The target is a C-type lysozyme inhibitor domain-containing protein from Rubrivivax.

Target sequence: MKRLVFFAPVAATACAAPTVDEIHALFACDDGRTLDVVFVPERELARLAWDGDTLELPQQRTGSGYAYSNGRVGLRGKGTELQLEIGRRVPVDCREVRRKPLAER

Starting minibinder sequence: MSEELEKILRKMEFYFKHYETANMEEIIEAFAQSLRENGYPEVADLLLELVRKYREEYSHDSFDEIIDKAIDEVRRRLASQ

Predicted complex (target, then binder):
């Protein structure tokens, strides 16, 4: 009943309040790549590690689930499953392998 | 709308899209309590009422869709005051 650590956002009394809003997640994709993603809910964006750089992917409106895209690279999913979209290529299915809170490391 | 209110609403939207939850009612009440503690008791009450109403009206929608609808309506009402 207390897996709701995030349901008590008043923990903003912690010294790193804004950093509680960064959620790091790692996805394993069917094409063998790994996606290192940081979700930033308060800014409505995701950051994706990409070829030694970082892409900022603004959140898009969806009917269900989530979507983040810069127009060329996108992440569309729900819960722990997403598809990586690159231009007009066939989307790649990816599944979360872990999600670590920013607290402590 | 204040930055703090908007941040709470965005966290709520994010939560229901990205996490699977065992007890949605407990989590909704936790967010409503957070709104009250941050000085937005009327928003908390409206949000809970809209969620309850929309669960009946949009019974085919997933919960994250219902939450999005409720938060959109909250934003609309606050913008029109």

All structures and binding outcomes described here are computed predictions, not laboratory measurements.

## Round 1: Y15I

Y15, in the binder's first helix, only grazes target L4. Introduce Y15I and what you get is no real shift in predicted binding. Isoleucine rests against target P18, V20 and L102, while binder Y19 gains a hydrogen bond to the backbone of target K100 and binder S62 loses one to target K78. These effects may cancel. The starting design remains the parent, on which the next change is made.

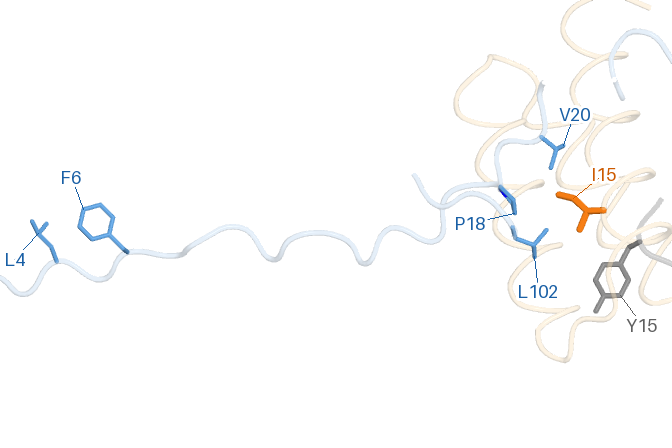
Y15I with target L4, F6, P18, V20 and L102, showing the old side chain in gray, the new in orange and target residues in blue. Each close-up shows one of several predicted models, with close polar atoms joined by dashes; the discussion ignores those that don't recur across predictions.

## Round 2: T21V

Binder T21 lies in a loop, without lasting target contact. If T21V is engineered into this binder, the target is predicted to find it a tighter partner. Valine makes no lasting contact either, so although the binder shifts position, contacts do not explain the gain. This variant becomes the parent.

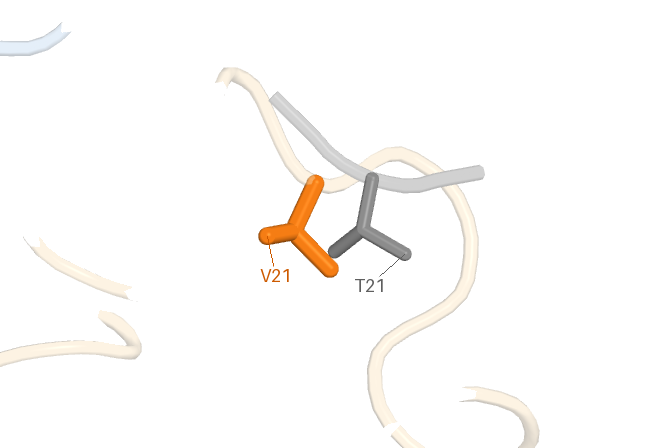
T21V, with no target residue near enough to draw.

## Round 3: S59P

S59 is another binder loop residue that does not engage the target. The S59P variant's modelled grip is looser than before. Proline also stays off the target; its ring restricts the backbone and may disfavor the loop's preferred shape. The parent is kept.

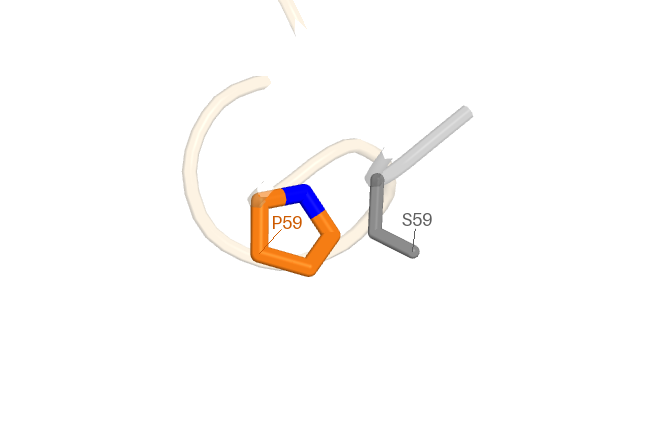
S59P, with no target residue close enough to show.

## Round 4: K11R/M12I/S62E

In the binder's first helix, K11 forms a salt bridge with target D21 and M12 has no regular partner. Loop residue S62 hydrogen-bonds to target K78. Introduce K11R/M12I/S62E and you get an improvement in predicted binding.

R11 keeps the bridge and I12 remains unengaged, while E62 pairs with target K78 and lies against target S64. Binder F14, K17 and D64 add contacts with target L102, G63 and S64, respectively. The new charge pair is a plausible contributor, though no change is isolated. All three carry forward.

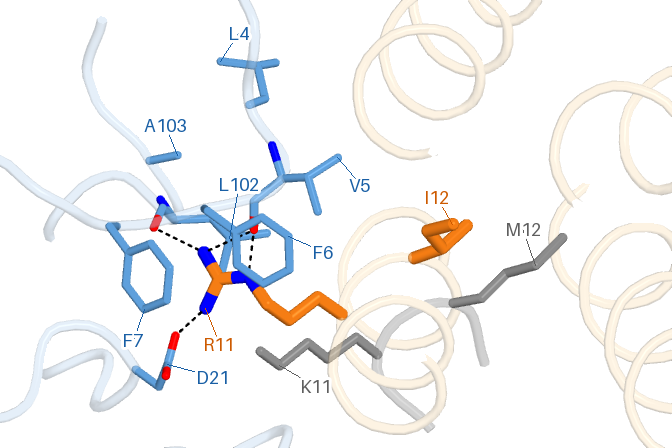
K11R and M12I amid target residues including F6, D21 and L102.

## Round 5: E62M

Binder E62 touches target S64 and bridges to target K78. With E62M engineered in, the target is expected to find the binder a far looser partner. Methionine holds neither residue, and the contacts just gained by binder F14, K17 and D64 disappear. Similar in length but uncharged, it suggests that glutamate's carboxylate anchors this loop. The parent keeps E62.

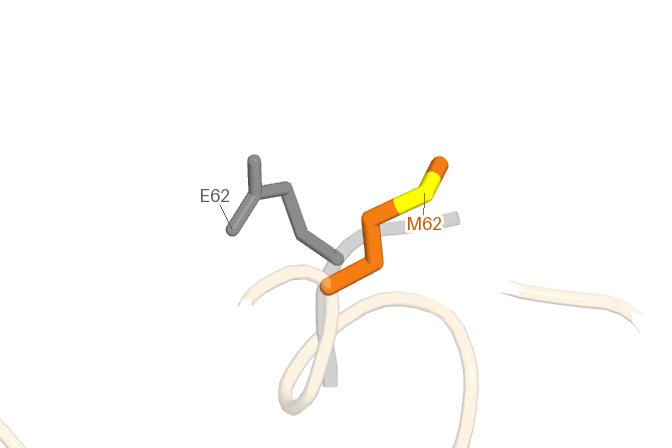
E62M, with the old binder overlaid on the new pose and no target residue within drawing range.

## Round 6: Y15M/K17Y/E26L

Binder Y15 now leans on target L102, and binder K17 hydrogen-bonds to the target backbone at G63, G65 and G79. E26, in the binder's second helix, has no stable contact. The Y15M/K17Y/E26L variant's predicted grip is far looser than before. No reliable binding arrangement emerges. A bulky tyrosine may fit poorly where lysine meets the target's glycine-rich loop, but the other changes could share the blame. The parent stands.

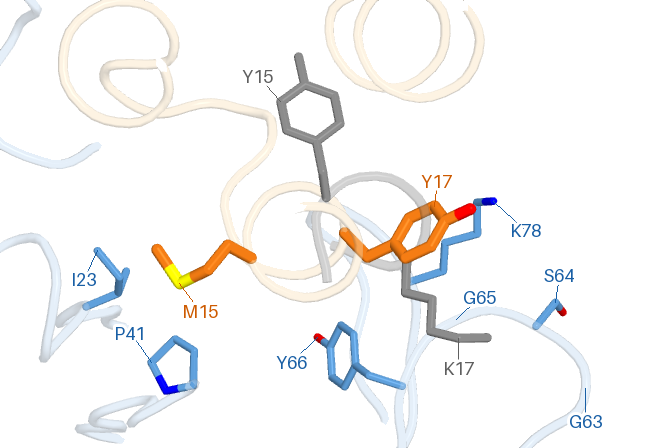
K17Y and Y15M with target residues including G63, G65, Y66 and K78.

## Round 7: K7Q/E37F/E65R

Binder K7, in the first helix, pairs with target E42. E37, in the second, is unengaged, and E65, in the fourth, rests on target G63 and S64. Introduce K7Q/E37F/E65R and the result is a steep decline in computed binding.

Q7 touches target E42 without a salt bridge, F37 brushes target V5, and R65 hydrogen-bonds to the backbone of target G63. The binder moves, losing its packing against target L102. Reversing the charge at position 65, on the side facing target R61 and K78, may be costly, but the causes cannot be separated. None of these changes is kept.

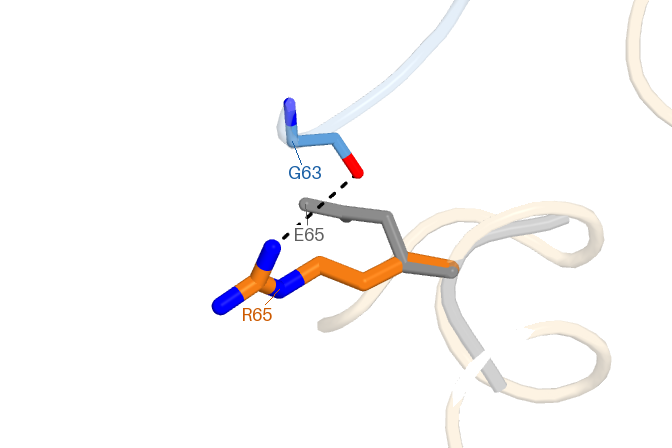
E65R and target G63, with the old binder overlaid on the new pose.

## Round 8: F14Y/E62Q/D72E

F14, in the binder's first helix, nestles against target I23, F39, P41 and L102. Binder E62 pairs with target K78, and D72, in the fourth helix, grazes target R61. If F14Y/E62Q/D72E is built in, the target is predicted to find this a much looser partner. The binder cannot be placed with confidence. A hydroxyl in a nonpolar patch and a neutralized E62 are both plausible liabilities. The parent is unchanged.

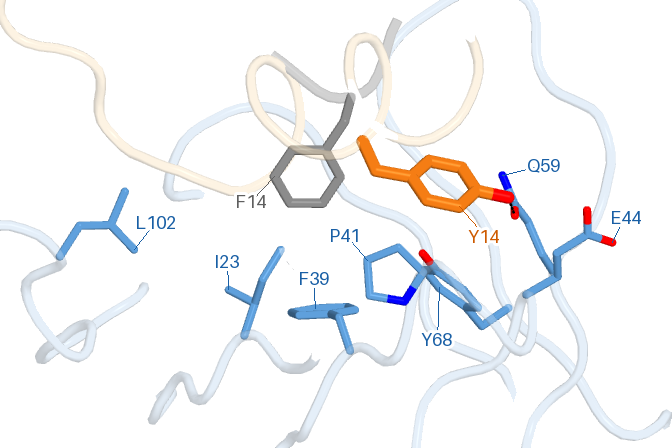
F14Y among target residues including I23, F39, P41 and L102.

## Round 9: F14R/Y15V/F31L

Binder F14 covers that nonpolar patch, Y15 touches target L102, and F31, in the binder's second helix, has no steady target partner. The F14R/Y15V/F31L variant's modelled grip is much looser than before. Its placement is uncertain, leaving no contacts to read. Burying arginine's charge is probably unfavorable, and F31L could also disturb the binder's own packing. The changes are dropped.

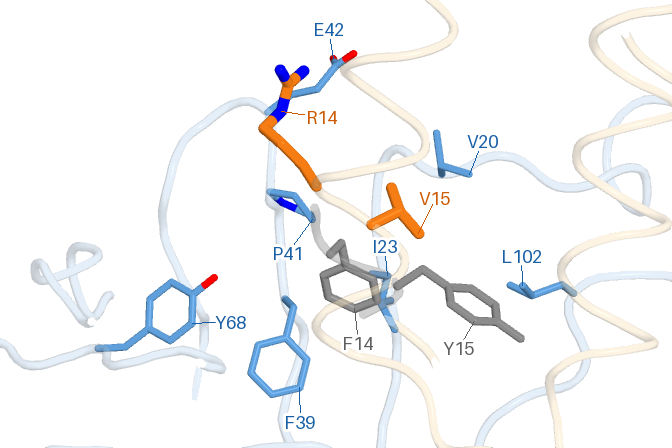
F14R and Y15V with target residues including V20, I23, F39 and P41.

## Round 10: S34E

S34, in the binder's second helix, makes no persistent contact. Introduce S34E and predicted binding stays about the same. Glutamate skims target A17 as the binder shifts. The salt bridges from binder K7 and R11 lapse, as does F14's contact with target L102, suggesting that these interactions are dispensable. The parent is retained.

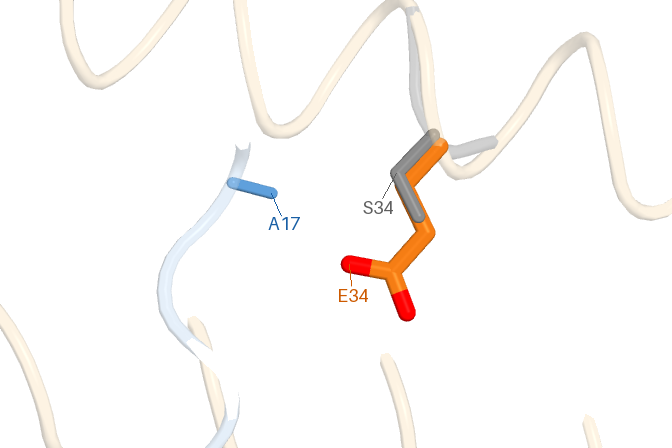
S34E and target A17, with the old binder superimposed on the new pose.

## Round 11: R11T

In the parent, R11 bridges to target D21. Engineer in R11T and the target is expected to find the binder a looser partner. Threonine only brushes target P18, T19 and V20, and the repositioned binder loses F14's contact with target L102. Since round 10 tolerates losing the same bridge, side-chain length or overall positive charge may matter more than that pairing. R11 stays.

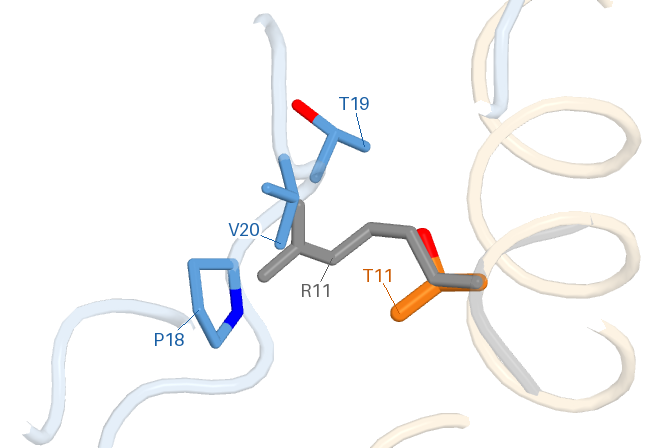
R11T with target P18, T19 and V20, the old binder overlaid on the new pose.

## Round 12: Y15F/A30K/S34E

Binder Y15 rests on target L102. In the binder's second helix, A30 grazes target M1 and S34 is unengaged. The Y15F/A30K/S34E variant's predicted grip is tighter than before.

None of the new residues holds the target steadily. The binder shifts, shedding the same interactions as in round 10, while R11 takes over the pairing with target E42 from binder K7. S34E alone is neutral, which points to Y15F, A30K or the combination, perhaps acting indirectly. This variant becomes the parent.

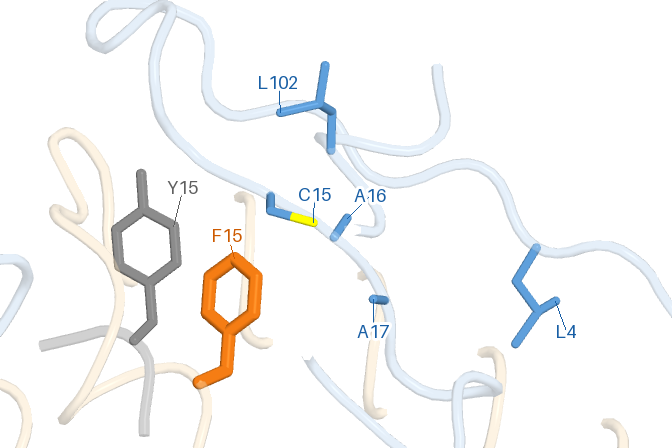
Y15F with target L4, C15, A16, A17 and L102.

## Round 13: K17R/E34F/E62I

Binder K17 bonds to the target backbone at G63, G65 and G79, binder E34 has no target partner, and binder E62 pairs with target K78. Introduce K17R/E34F/E62I and what you get is a large decline in predicted binding.

In the shifted complex, R17 touches target G65 but lacks lysine's hydrogen bonds, I62 meets target S64 without a salt bridge, and F34 skims target F6. The lost polar interactions probably outweigh new contacts elsewhere with target K78 and G79. The parent stands.

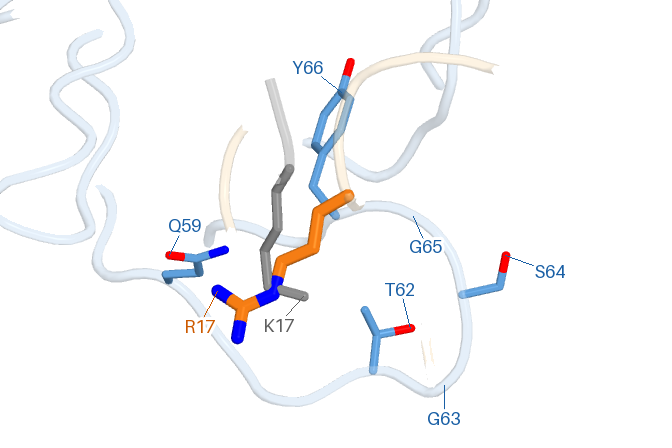
K17R beside target Q59, T62, G63, S64, G65 and Y66.

## Round 14: F15Y/K30A/E37R

Binder F15, K30 and E37 all lack lasting target contacts. If F15Y/K30A/E37R is engineered in, the target is predicted to find the binder a looser partner. The binder moves, but the replacements are equally unengaged, so contacts offer no explanation. The result fits a benefit from F15 or K30, although E37R clouds the comparison. The parent is kept.

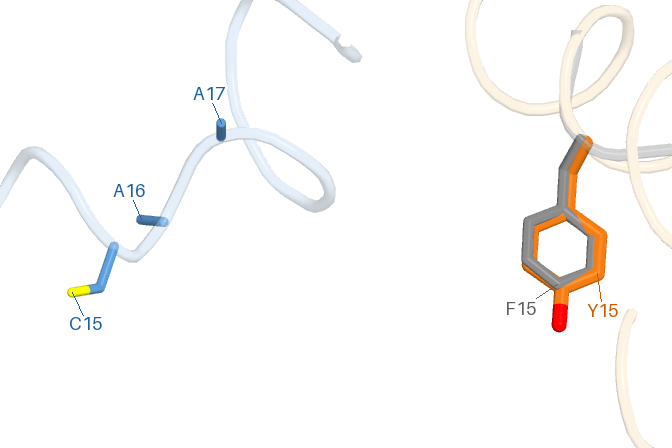
F15Y with target C15, A16 and A17.

## Round 15: F14I/E62D/D72N

Binder F14 sits on target I23, F39 and P41, while binder E62 and D72 now bridge to target K78 and R61, respectively. The F14I/E62D/D72N variant's computed grip is far looser than before. No dependable complex emerges. Removing the aromatic ring, shortening one acid and neutralizing another could each contribute. None carries forward.

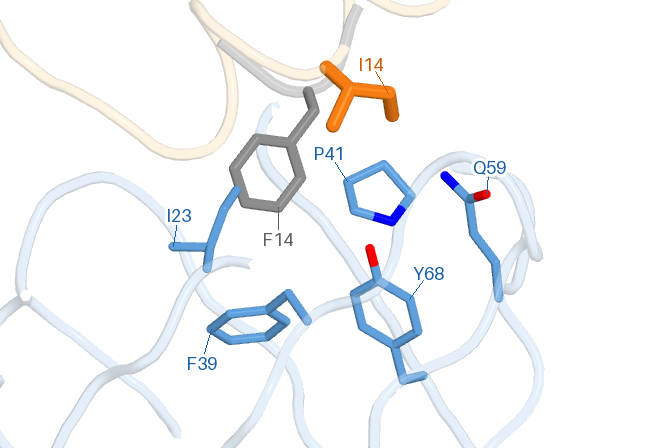
F14I with target I23, F39, P41, Q59 and Y68.

## Round 16: R11A

Binder R11 lies against target E42 and forms a salt bridge with it. Introduce R11A and you get a decline in modelled binding. The binder shifts, and alanine merely grazes target A17. As with threonine, the likely lesson is that a long, basic side chain suits this acidic neighborhood. The parent retains R11.

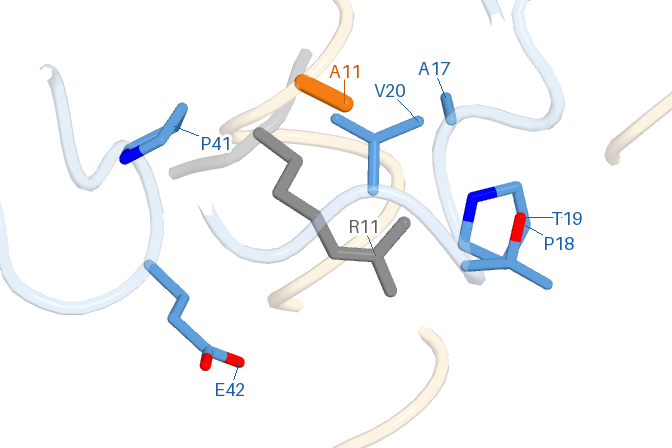
R11A with target residues including A17, P41 and E42.

## Round 17: R10K/K30A/E34A

R10, in the binder's first helix, hydrogen-bonds to the backbone of target E42 and bridges to target E44. Binder K30 and E34 are unengaged. With R10K/K30A/E34A built in, the target is expected to find this a looser partner.

K10 preserves the hydrogen bond but not the bridge, possibly for want of reach. The binder moves, the alanines brush target A14, and binder R11 regains its pairing with target D21. K30A, also present in round 14, may share responsibility. The parent stands.

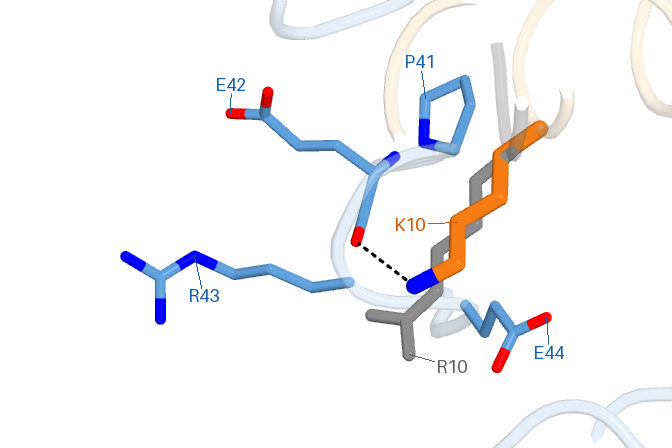
R10K beside target P41, E42, R43 and E44.

## The resulting design

The best design is the round 12 variant, carrying K11R/M12I/Y15F/T21V/A30K/S34E/S62E. It is predicted to bind far better than the starting design, and its interface is modelled with confidence.

Final sequence: MSEELEKILRRIEFFFKHYEVANMEEIIEKFAQELRENGYPEVADLLLELVRKYREEYSHDEFDEIIDKAIDEVRRRLASQ

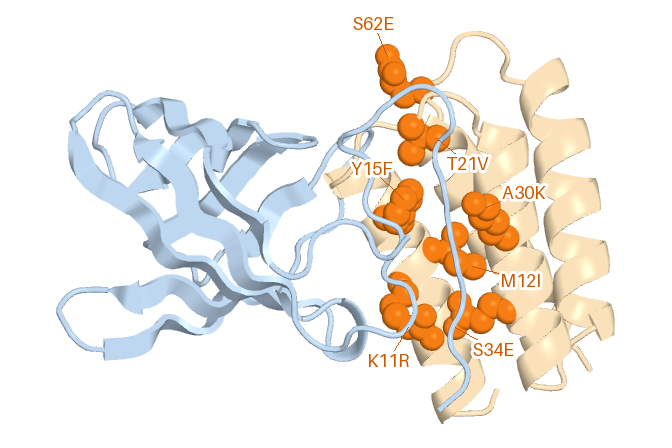
The final complex, with the target pale blue, the binder pale orange and side chains that differ from the start as orange spheres.

## What the target wants

The predictions favor a first helix that sets phenylalanine 14 on target I23, F39 and P41, and lysine 17 against the backbone of target G63 and G65. Binder H18, never varied, meets target F39, Y66 and Y68. Arginines at 10 and 11 complement target E44 and E42. Opposite the target's basic residues, the predictions favor acids: binder E62 and D64 pair with K78, and binder D72 with R61. Away from direct contact, they favor V21 and, less certainly, F15 and K30.

Single changes argue against methionine at 62, short neutral residues at 11 and proline at 59. Replacing F14 or K17, or making position 65 basic, also accompanies large predicted losses, though always alongside other changes.